Designing a minibinder against the endoribonuclease YbeY

The surface that the binder covered on YbeY, an endoribonuclease from Gammaproteobacteria, ran across several strands, a neighboring helix and a loop containing a short helical stretch. Two helices of the 65-residue minibinder lay against it. Every structure and every effect on binding described here was a computational prediction, not an experimental measurement.

Target sequence: MLDLQIESASTSIPAKTDIERFIVAALAAVDHPSDTELTIRIVDKTESAQLNKQYRQKDKATNVLSFPSTIPKEMNIQFLGDLVICAPILEAEAVEQGKTLSAHWAHICVHGCLHLLGYDHTEDNEAEIMEAIETRVLVAMGFSPPYTPA

Starting binder: MTPMADIRFRASLKYFEKEVEKLKSGNISDEEFGTALFRAVGLAKLMAEIVKGEIELKARKEAAQ

The predicted pose of the binder on its target:
Amino acid sequence: MLDLQIESASTSIPAKTDIERFIVAALAAVDHPSDTELTIRIVDKTESAQLNKQYRQKDKATNVLSFPSTIPKEMNIQFLGDLVICAPILEAEAVEQGKTLSAHWAHICVHGCLHLLGYDHTEDNEAEIMEAIETRVLVAMGFSPPYTPA
Amino acid sequence: MTPMADIRFRASLKYFEKEVEKLKSGNISDEEFGTALFRAVGLAKLMAEIVKGEIELKARKEAAQ
């Protein structure tokens, strides 16, 4: 279940049902329960930069930030946490990379969801595993592989 | 409150409200009531810890003059 919070002036944000499809596909790819909940907050550059500075000590906006749930496991609440996605950054990246906006949203949603599930890019073998899952999920949804040159 | 603490507080509050609604319904088993109460107490404690951390952070910034 997706809690979608739109706090951006962007007019190009995908429908909630499309974002839900991206998340469900990511969860299914790693055999995680489909009734798992998360929040996606869609923001503009100012809020993204404030959060990135506080969370990662980088004084700039970024495409996605992942905030894993801090709810204790003994509560047995199926909540992954929050994704904060900067719509203007995604729009600029899609143009720069020659991707459709829908393909780029799908990739960033899947990418952020995998981070909430504990996947990481910090080492080469971890990056290879995560990127393989992302590629498999996006291709299964009918998108081009996200890491190949256009 | 800082933006990160606000995100975590609002998430906890959302689930706290859901458990309170179950308690108010009056149409659940004793086991379901106990589970909802356990969760509501734990979520309220988490929210209180988030707010306490923010108050302490502000006090330290003011003391570091």
């Amino acid at each position: 279940m997706l809690d979608l919070q739109i706090e951006s002036a962007s007019t190009s944000i995908p429908a909630k049902t499309d974002i839900e499809r991206f998340i469900v596909a990511a969860l299914a790819a790693v055999d995680h329960p489909s009734d798992t909940e998360l929040t996606i907050r869609i923001v503009d550059k100012t809020e993204s930069a404030q959060l990135n500075k506080q969370y990662r000590q980088k004084d700039k906006a970024t495409n996605v930030l992942s905030f894993p749930s801090t709810i204790p496991k003994e509560m047995n609440i199926q909540f992954l946490g929050d994704l904060v996605i900067c719509a203007p950054i995604l729009e600029a990246e899609a143009v720069e990379q020659g991707k459709t906006l829908s393909a780029h949203w799908a990739h960033i949603c899947v990418h952020g969801c995998l981070h909430l599930l504990g996947y990481d890019h910090t080492e080469d073998n971890e990056a290879e595993i995560m990127e393989a899952i992302e590629t498999r999920v996006l291709v299964a949804m009918g998108f081009s592989p996200p890491y190949t040159p256009a | 409150m800082t933006p990160m603490a606000d995100i975590r507080f609002r998430a906890s509050l959302k689930y706290f409200e859901k458990e309170v609604e179950k308690l108010k319904s009056g149409n659940i088993s004793d086991e379901e009531f106990g589970t909802a109460l356990f969760r509501a107490v734990g979520l309220a404690k988490l929210m209180a810890e988030i707010v306490k951390g923010e108050i302490e952070l502000k006090a330290r910034k003011e003391a570091a003059q």

Each design was built on and compared with the template, meaning the best binder up to that point.

1. R39I was expected to reduce affinity sharply. Binder Arg39, in the second helix, had hydrogen-bonded to the backbone of target Met75 and Asn76 and rested against Met75 and Ile77. The variant could not be placed reliably. An isoleucine side chain cannot donate hydrogen bonds, which probably explained the loss.

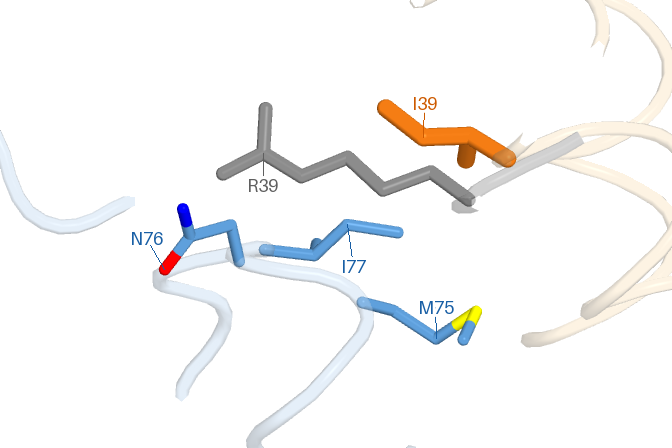
R39I beside target Met75, Asn76 and Ile77, with the old side chain gray, the new one orange and target residues blue. Only one of the repeated predictions is pictured each time, with dashes for its possible hydrogen bonds; the text goes by what most predictions agree on, which may be fewer bonds.

2. The combination I7E+R10H+F38W was expected to lower affinity. Binder Ile7 had packed against target Leu51, Phe67 and Asp82, so glutamate may have brought charge into a partly greasy site beside another acid. Binder Arg10 had sat near target Arg41, and binder Phe38 against target Glu74 and Met75. No dependable complex emerged, and no replacement could be singled out.

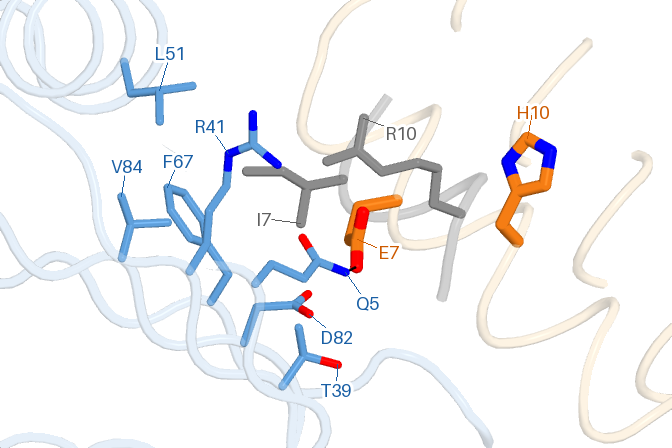
I7E+R10H with target residues including Arg41, Leu51, Phe67 and Asp82.

3. With N27D, expected affinity stayed about the same. Neither asparagine nor aspartate at this binder loop position made lasting contact with the target, and the starting template remained.

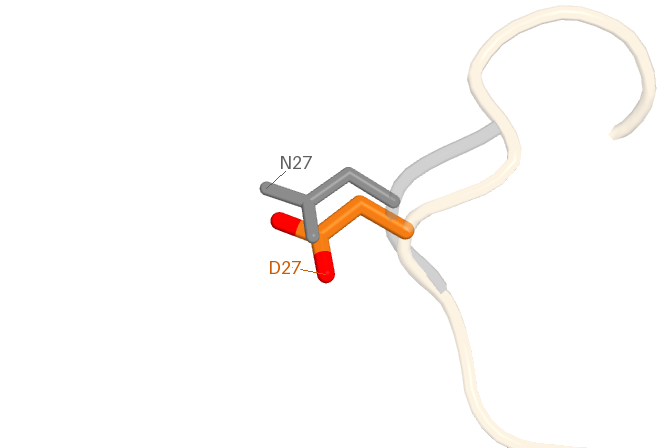
N27D, with no target residue near enough to draw.

4. F38E brought a large drop in expected affinity. The ring of binder Phe38 had covered target Glu74 and Met75. Glutamate removed that nonpolar surface and could have repelled Glu74, though the model was too uncertain to show this.

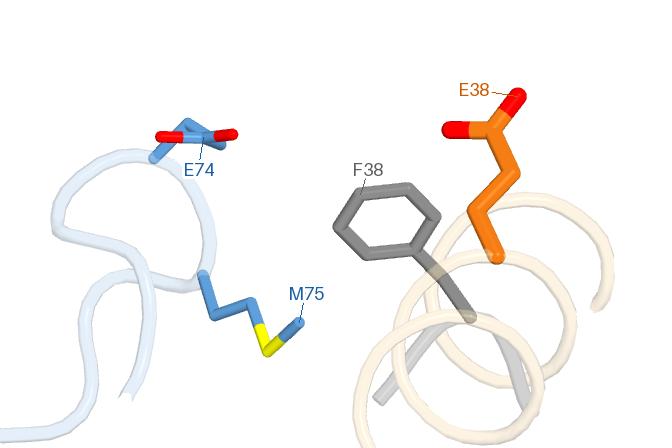
F38E next to target Glu74 and Met75.

5. L43R was expected to reduce affinity greatly. Binder Leu43, in the second helix, had nestled against target Ile71 and Ile77. The variant had no reliable binding mode, plausibly because two isoleucines offer nothing to compensate a buried charge.

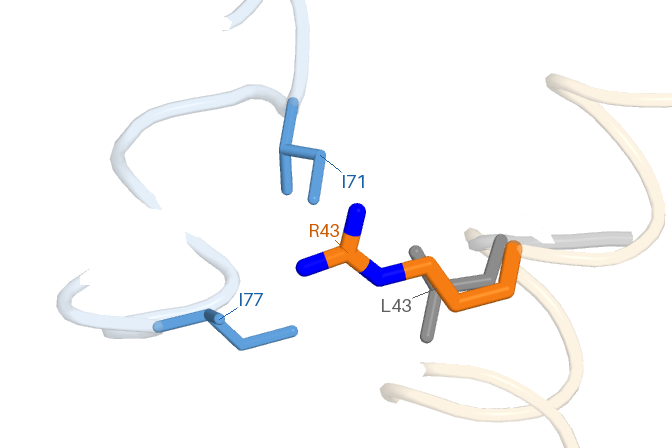
L43R laid onto the earlier design's pose, with target Ile71 and Ile77.

6. For R10N, the expectation was lower affinity. Binder Arg10, in the first helix, had been close to the positive charge of target Arg41, so a neutral residue might have seemed helpful. Yet the modelled complex became uncertain, a result the starting contacts did not explain.

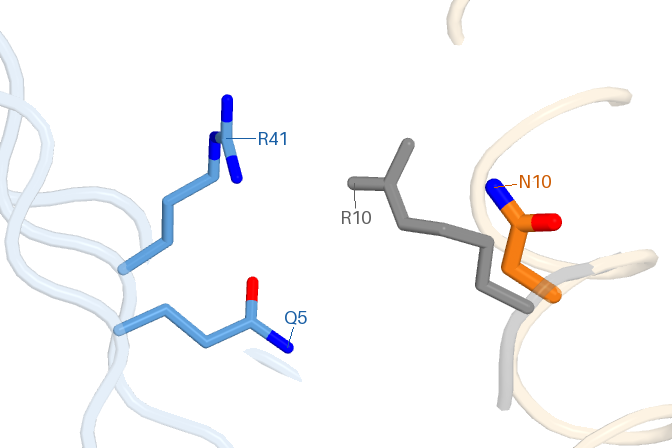
R10N near target Gln5 and Arg41.

7. P3Y+M4S+R39L was expected to cut affinity severely. Binder Pro3 had touched target Leu51, and binder Met4 had packed against target Gln54, Tyr55 and Phe67. Serine offered far less nonpolar bulk, while leucine at binder position 39 could not supply arginine's hydrogen bonds. Any of these replacements could have contributed, and no trustworthy placement was found.

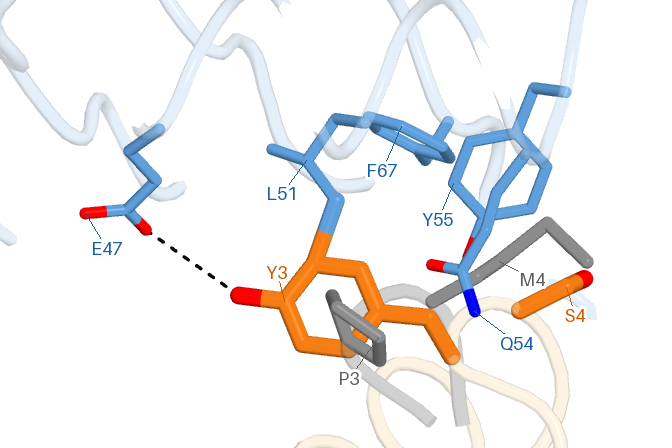
P3Y+M4S with target Glu47, Leu51, Gln54, Tyr55 and Phe67.

8. A5R+R10Y+F38V lowered expected affinity. Binder Ala5 had only grazed target Gln54. The other replacements removed binder Arg10, whose loss had been costly in design 6, and shrank the side chain covering target Met75. The binder's position was unresolved, as was each replacement's share.

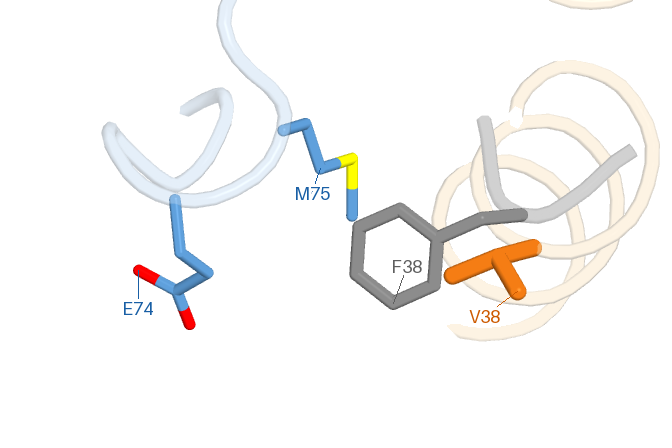
F38V beside target Glu74 and Met75.

9. I7L+R10M+L43F was expected to reduce affinity. Binder positions 7 and 43 stayed hydrophobic but changed shape, which may have disturbed their fit against target Leu51 and Phe67 and target Ile71 and Ile77, respectively. However, the loss of binder Arg10 could have sufficed, and there was no credible complex to inspect.

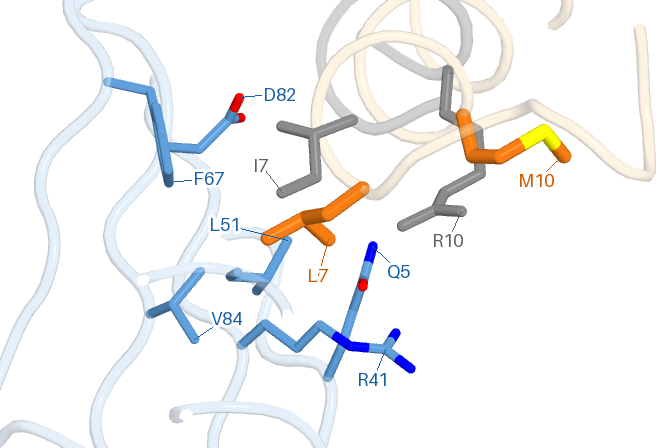
I7L+R10M with target residues including Arg41, Leu51, Phe67 and Asp82.

10. R8K+Y15M+R39Q was expected to enhance affinity greatly and became the template. Binder Arg8 had hydrogen-bonded to the backbone of target Pro68 and touched Thr70, whereas lysine formed a salt bridge with target Asp82. Binder Met15 kept tyrosine's packing on target Glu37 and Phe79 but gave up the Glu37 hydrogen bond and the contacts with Ile71 and Ile77. Binder Gln39 preserved the hydrogen bonds to the backbone of target Met75 and Asn76, suggesting that this site needed a donor more than a charge. Elsewhere, binder Thr2 and Met4 lost their hydrogen bonds to target Gln54, while binder Pro3, Met4 and Asp6 gained contacts with target Glu47, Leu51 and Arg41, respectively. The first helix had apparently resettled, and the credit belonged to the whole set.

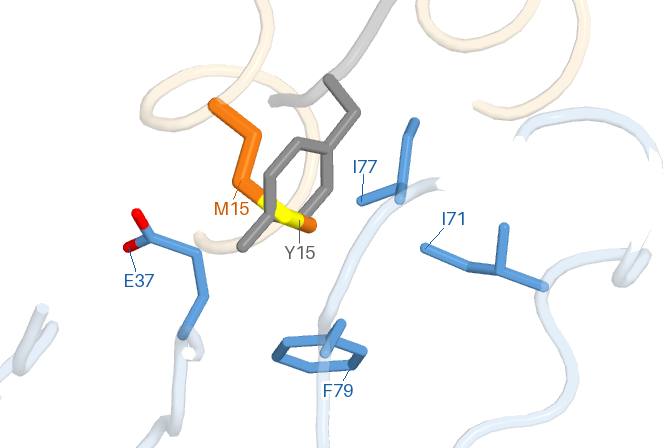
Y15M with target Glu37, Ile71, Ile77 and Phe79.

11. K8R+M15F+N27D was expected to reduce affinity steeply. It replaced the binder lysine that paired with target Asp82 and the methionine lying against target Glu37 and Phe79, and no reliable complex resulted. Since N27D had been neutral earlier, suspicion fell on the other two replacements.

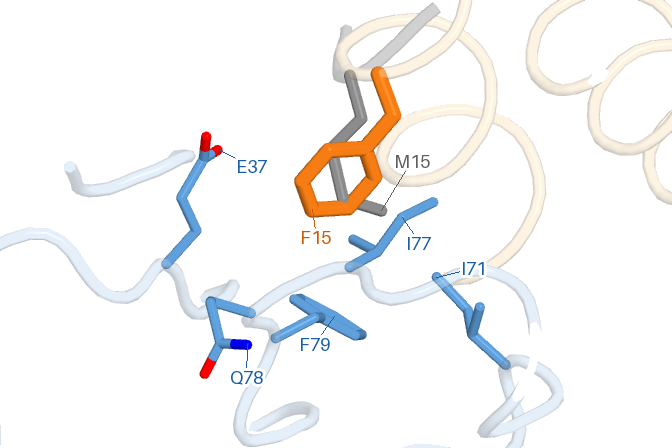
M15F with target Glu37, Ile71, Ile77, Gln78 and Phe79.

12. E19N was expected to enhance affinity, and the template took it on. This position in the binder's first helix had no steady target contact before or after, so contacts did not explain the gain. Removing a negative charge may have helped near a generally acidic target.

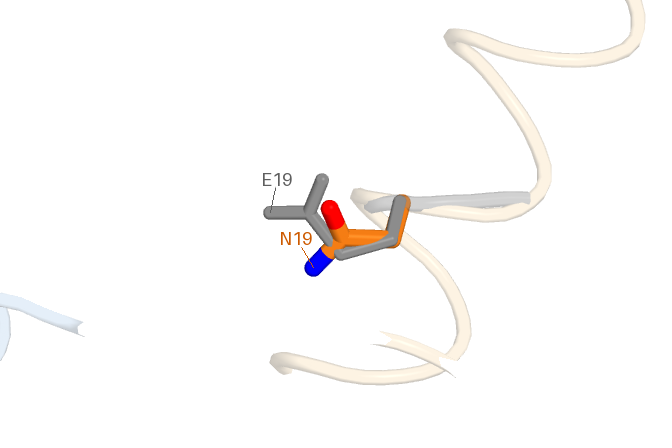
E19N, with no target residue close enough to be shown.

13. M15F alone produced a large fall in expected affinity. Binder Met15 had fitted against target Glu37 and Phe79, while the variant could not be positioned with confidence. Tyrosine had been accommodated in the starting binder, so ring size was probably not the whole story. Phenylalanine may have suffered from having neither methionine's flexibility nor tyrosine's hydroxyl for Glu37.

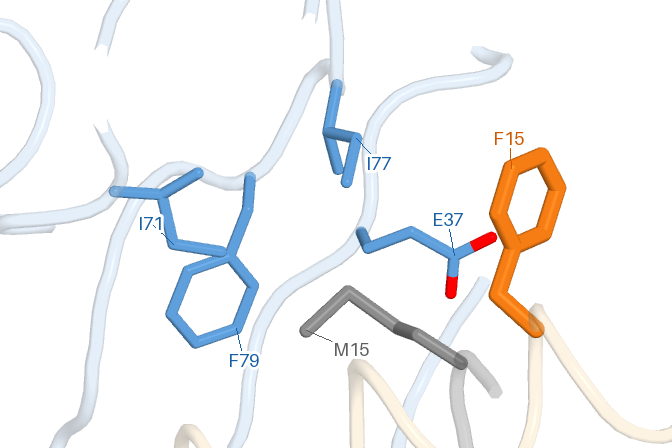
M15F laid onto the earlier design's pose, with target Glu37, Ile71, Ile77 and Phe79.

14. P3V left expected affinity essentially unchanged and was not adopted. At the start of the binder's first helix, valine kept proline's packing on target Glu47 and Leu51 and also reached Arg41. Either small nonpolar residue seemed adequate.

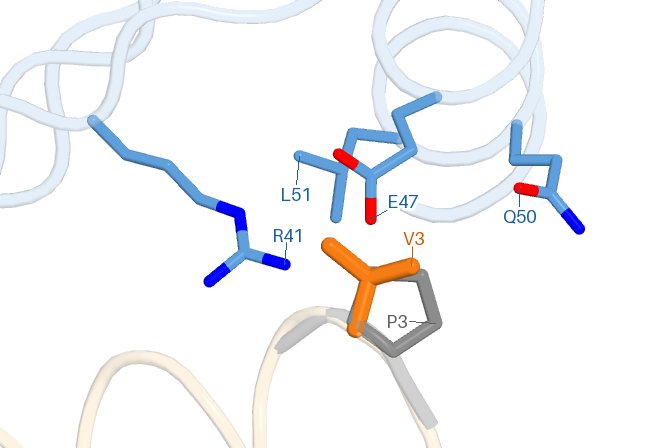
P3V with target Arg41, Glu47, Gln50 and Leu51.

15. L43M was expected to reduce affinity. In this template, binder Leu43 had touched target Met75 and Ile77, whereas methionine touched Ile71 and Ile77. Binder Leu46 also lost its contact with target Ile71, and binder Met15 its contact with target Glu37. The longer side chain probably disturbed its neighbors' packing, so hydrophobicity alone seemed insufficient.

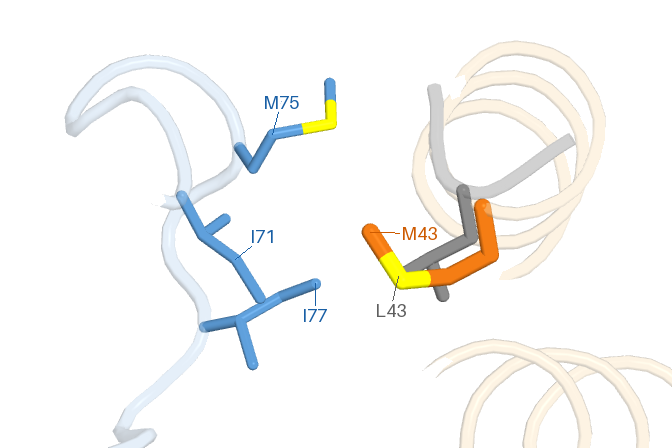
L43M against target Ile71, Met75 and Ile77.

16. A large reduction in affinity was expected from M4S+D6N+F38Y. Binder Met4 had covered target Leu51, Tyr55 and Phe67, and binder Asp6 had formed a salt bridge with target Arg41. The replacements removed that bulk and charge and added a hydroxyl to the binder ring beside target Glu74 and Met75. The binding mode became uncertain, and the effects could not be separated.

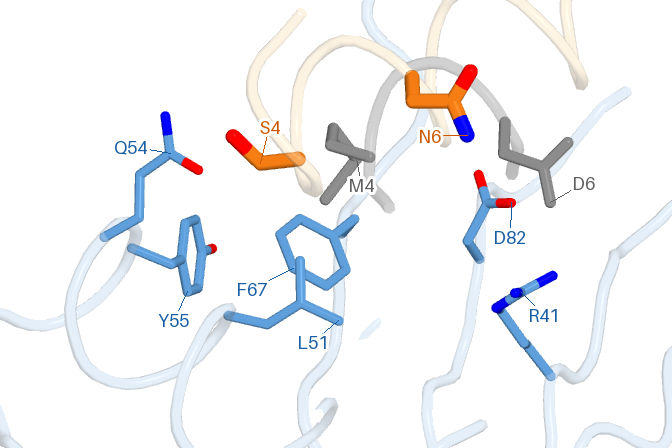
M4S+D6N with target residues including Arg41, Leu51, Tyr55 and Phe67.

17. S12Y was expected to enhance affinity and was carried into the template. Binder Ser12, in the first helix, had made no persistent target contact, but tyrosine reached target Ile71. Covering that nonpolar side chain probably outweighed the contact that binder Leu43 lost with target Met75.

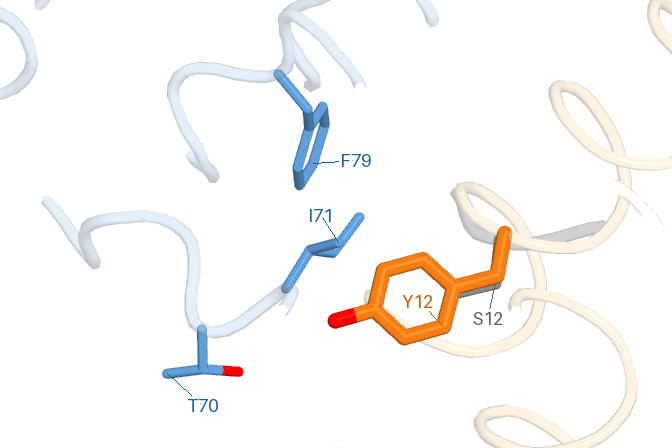
S12Y with target Thr70, Ile71 and Phe79.

18. D6P+R10K+G42R was expected to reduce affinity drastically. Proline removed binder Asp6's salt bridge with target Arg41 and could have distorted the first helix. Binder Arg10 by now touched target Gln5 and paired with target Glu7, an arrangement lysine might not have reproduced. Binder Gly42 had just brushed target Met75, where arginine may have been crowded. Without a dependable model, the cause stayed open.

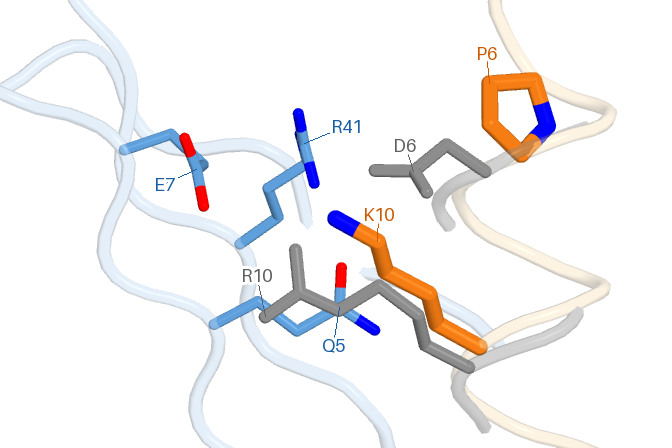
D6P+R10K near target Gln5, Glu7 and Arg41.

The best binder overall was design 17, which carried R8K+S12Y+Y15M+E19N+R39Q. Its interface was modelled with confidence, and it was expected to bind far more tightly than the starting binder.

Final binder: MTPMADIKFRAYLKMFEKNVEKLKSGNISDEEFGTALFQAVGLAKLMAEIVKGEIELKARKEAAQ

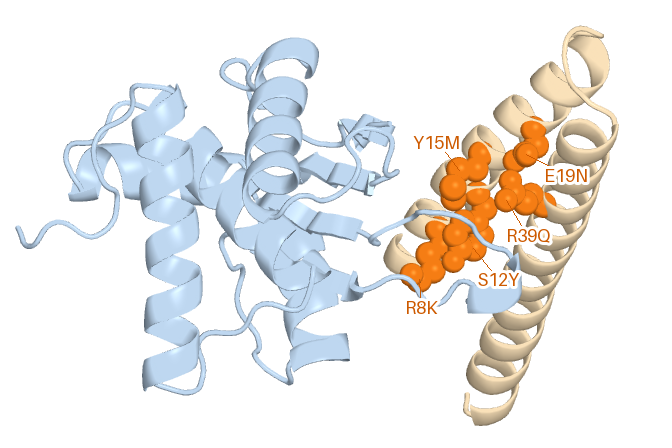
The final complex, with the target pale blue, the binder pale orange and side chains that differ from the start as orange spheres.

The predictions favored well-fitted nonpolar cover for the target's loop region: binder Tyr12 and Leu46 on target Ile71, binder Phe38 on target Met75, binder Leu43 on target Ile77, and flexible binder Met15 on target Phe79. Binder position 39 appeared to need a hydrogen-bond donor, such as glutamine, for the backbone of target Met75 and Asn76. At the other end, binder Met4 covered target Leu51, Tyr55 and Phe67, and binder Ile7 lay against target Arg41 and Asp82, though neither was varied alone.

The favored model also matched charges, pairing binder Asp6, Lys8, Arg10, Lys14 and Lys18 with target Arg41, Asp82, Glu7, Asp3 and Glu37, respectively. Asparagine was preferred to glutamate at binder position 19, while positions 3 and 27 tolerated the conservative replacements tried alone. The clearest things for the binder to avoid, according to the predictions, were glutamate at 38, arginine or methionine at 43, isoleucine at 39, phenylalanine at 15, and giving up Arg10 merely because a like charge sat nearby.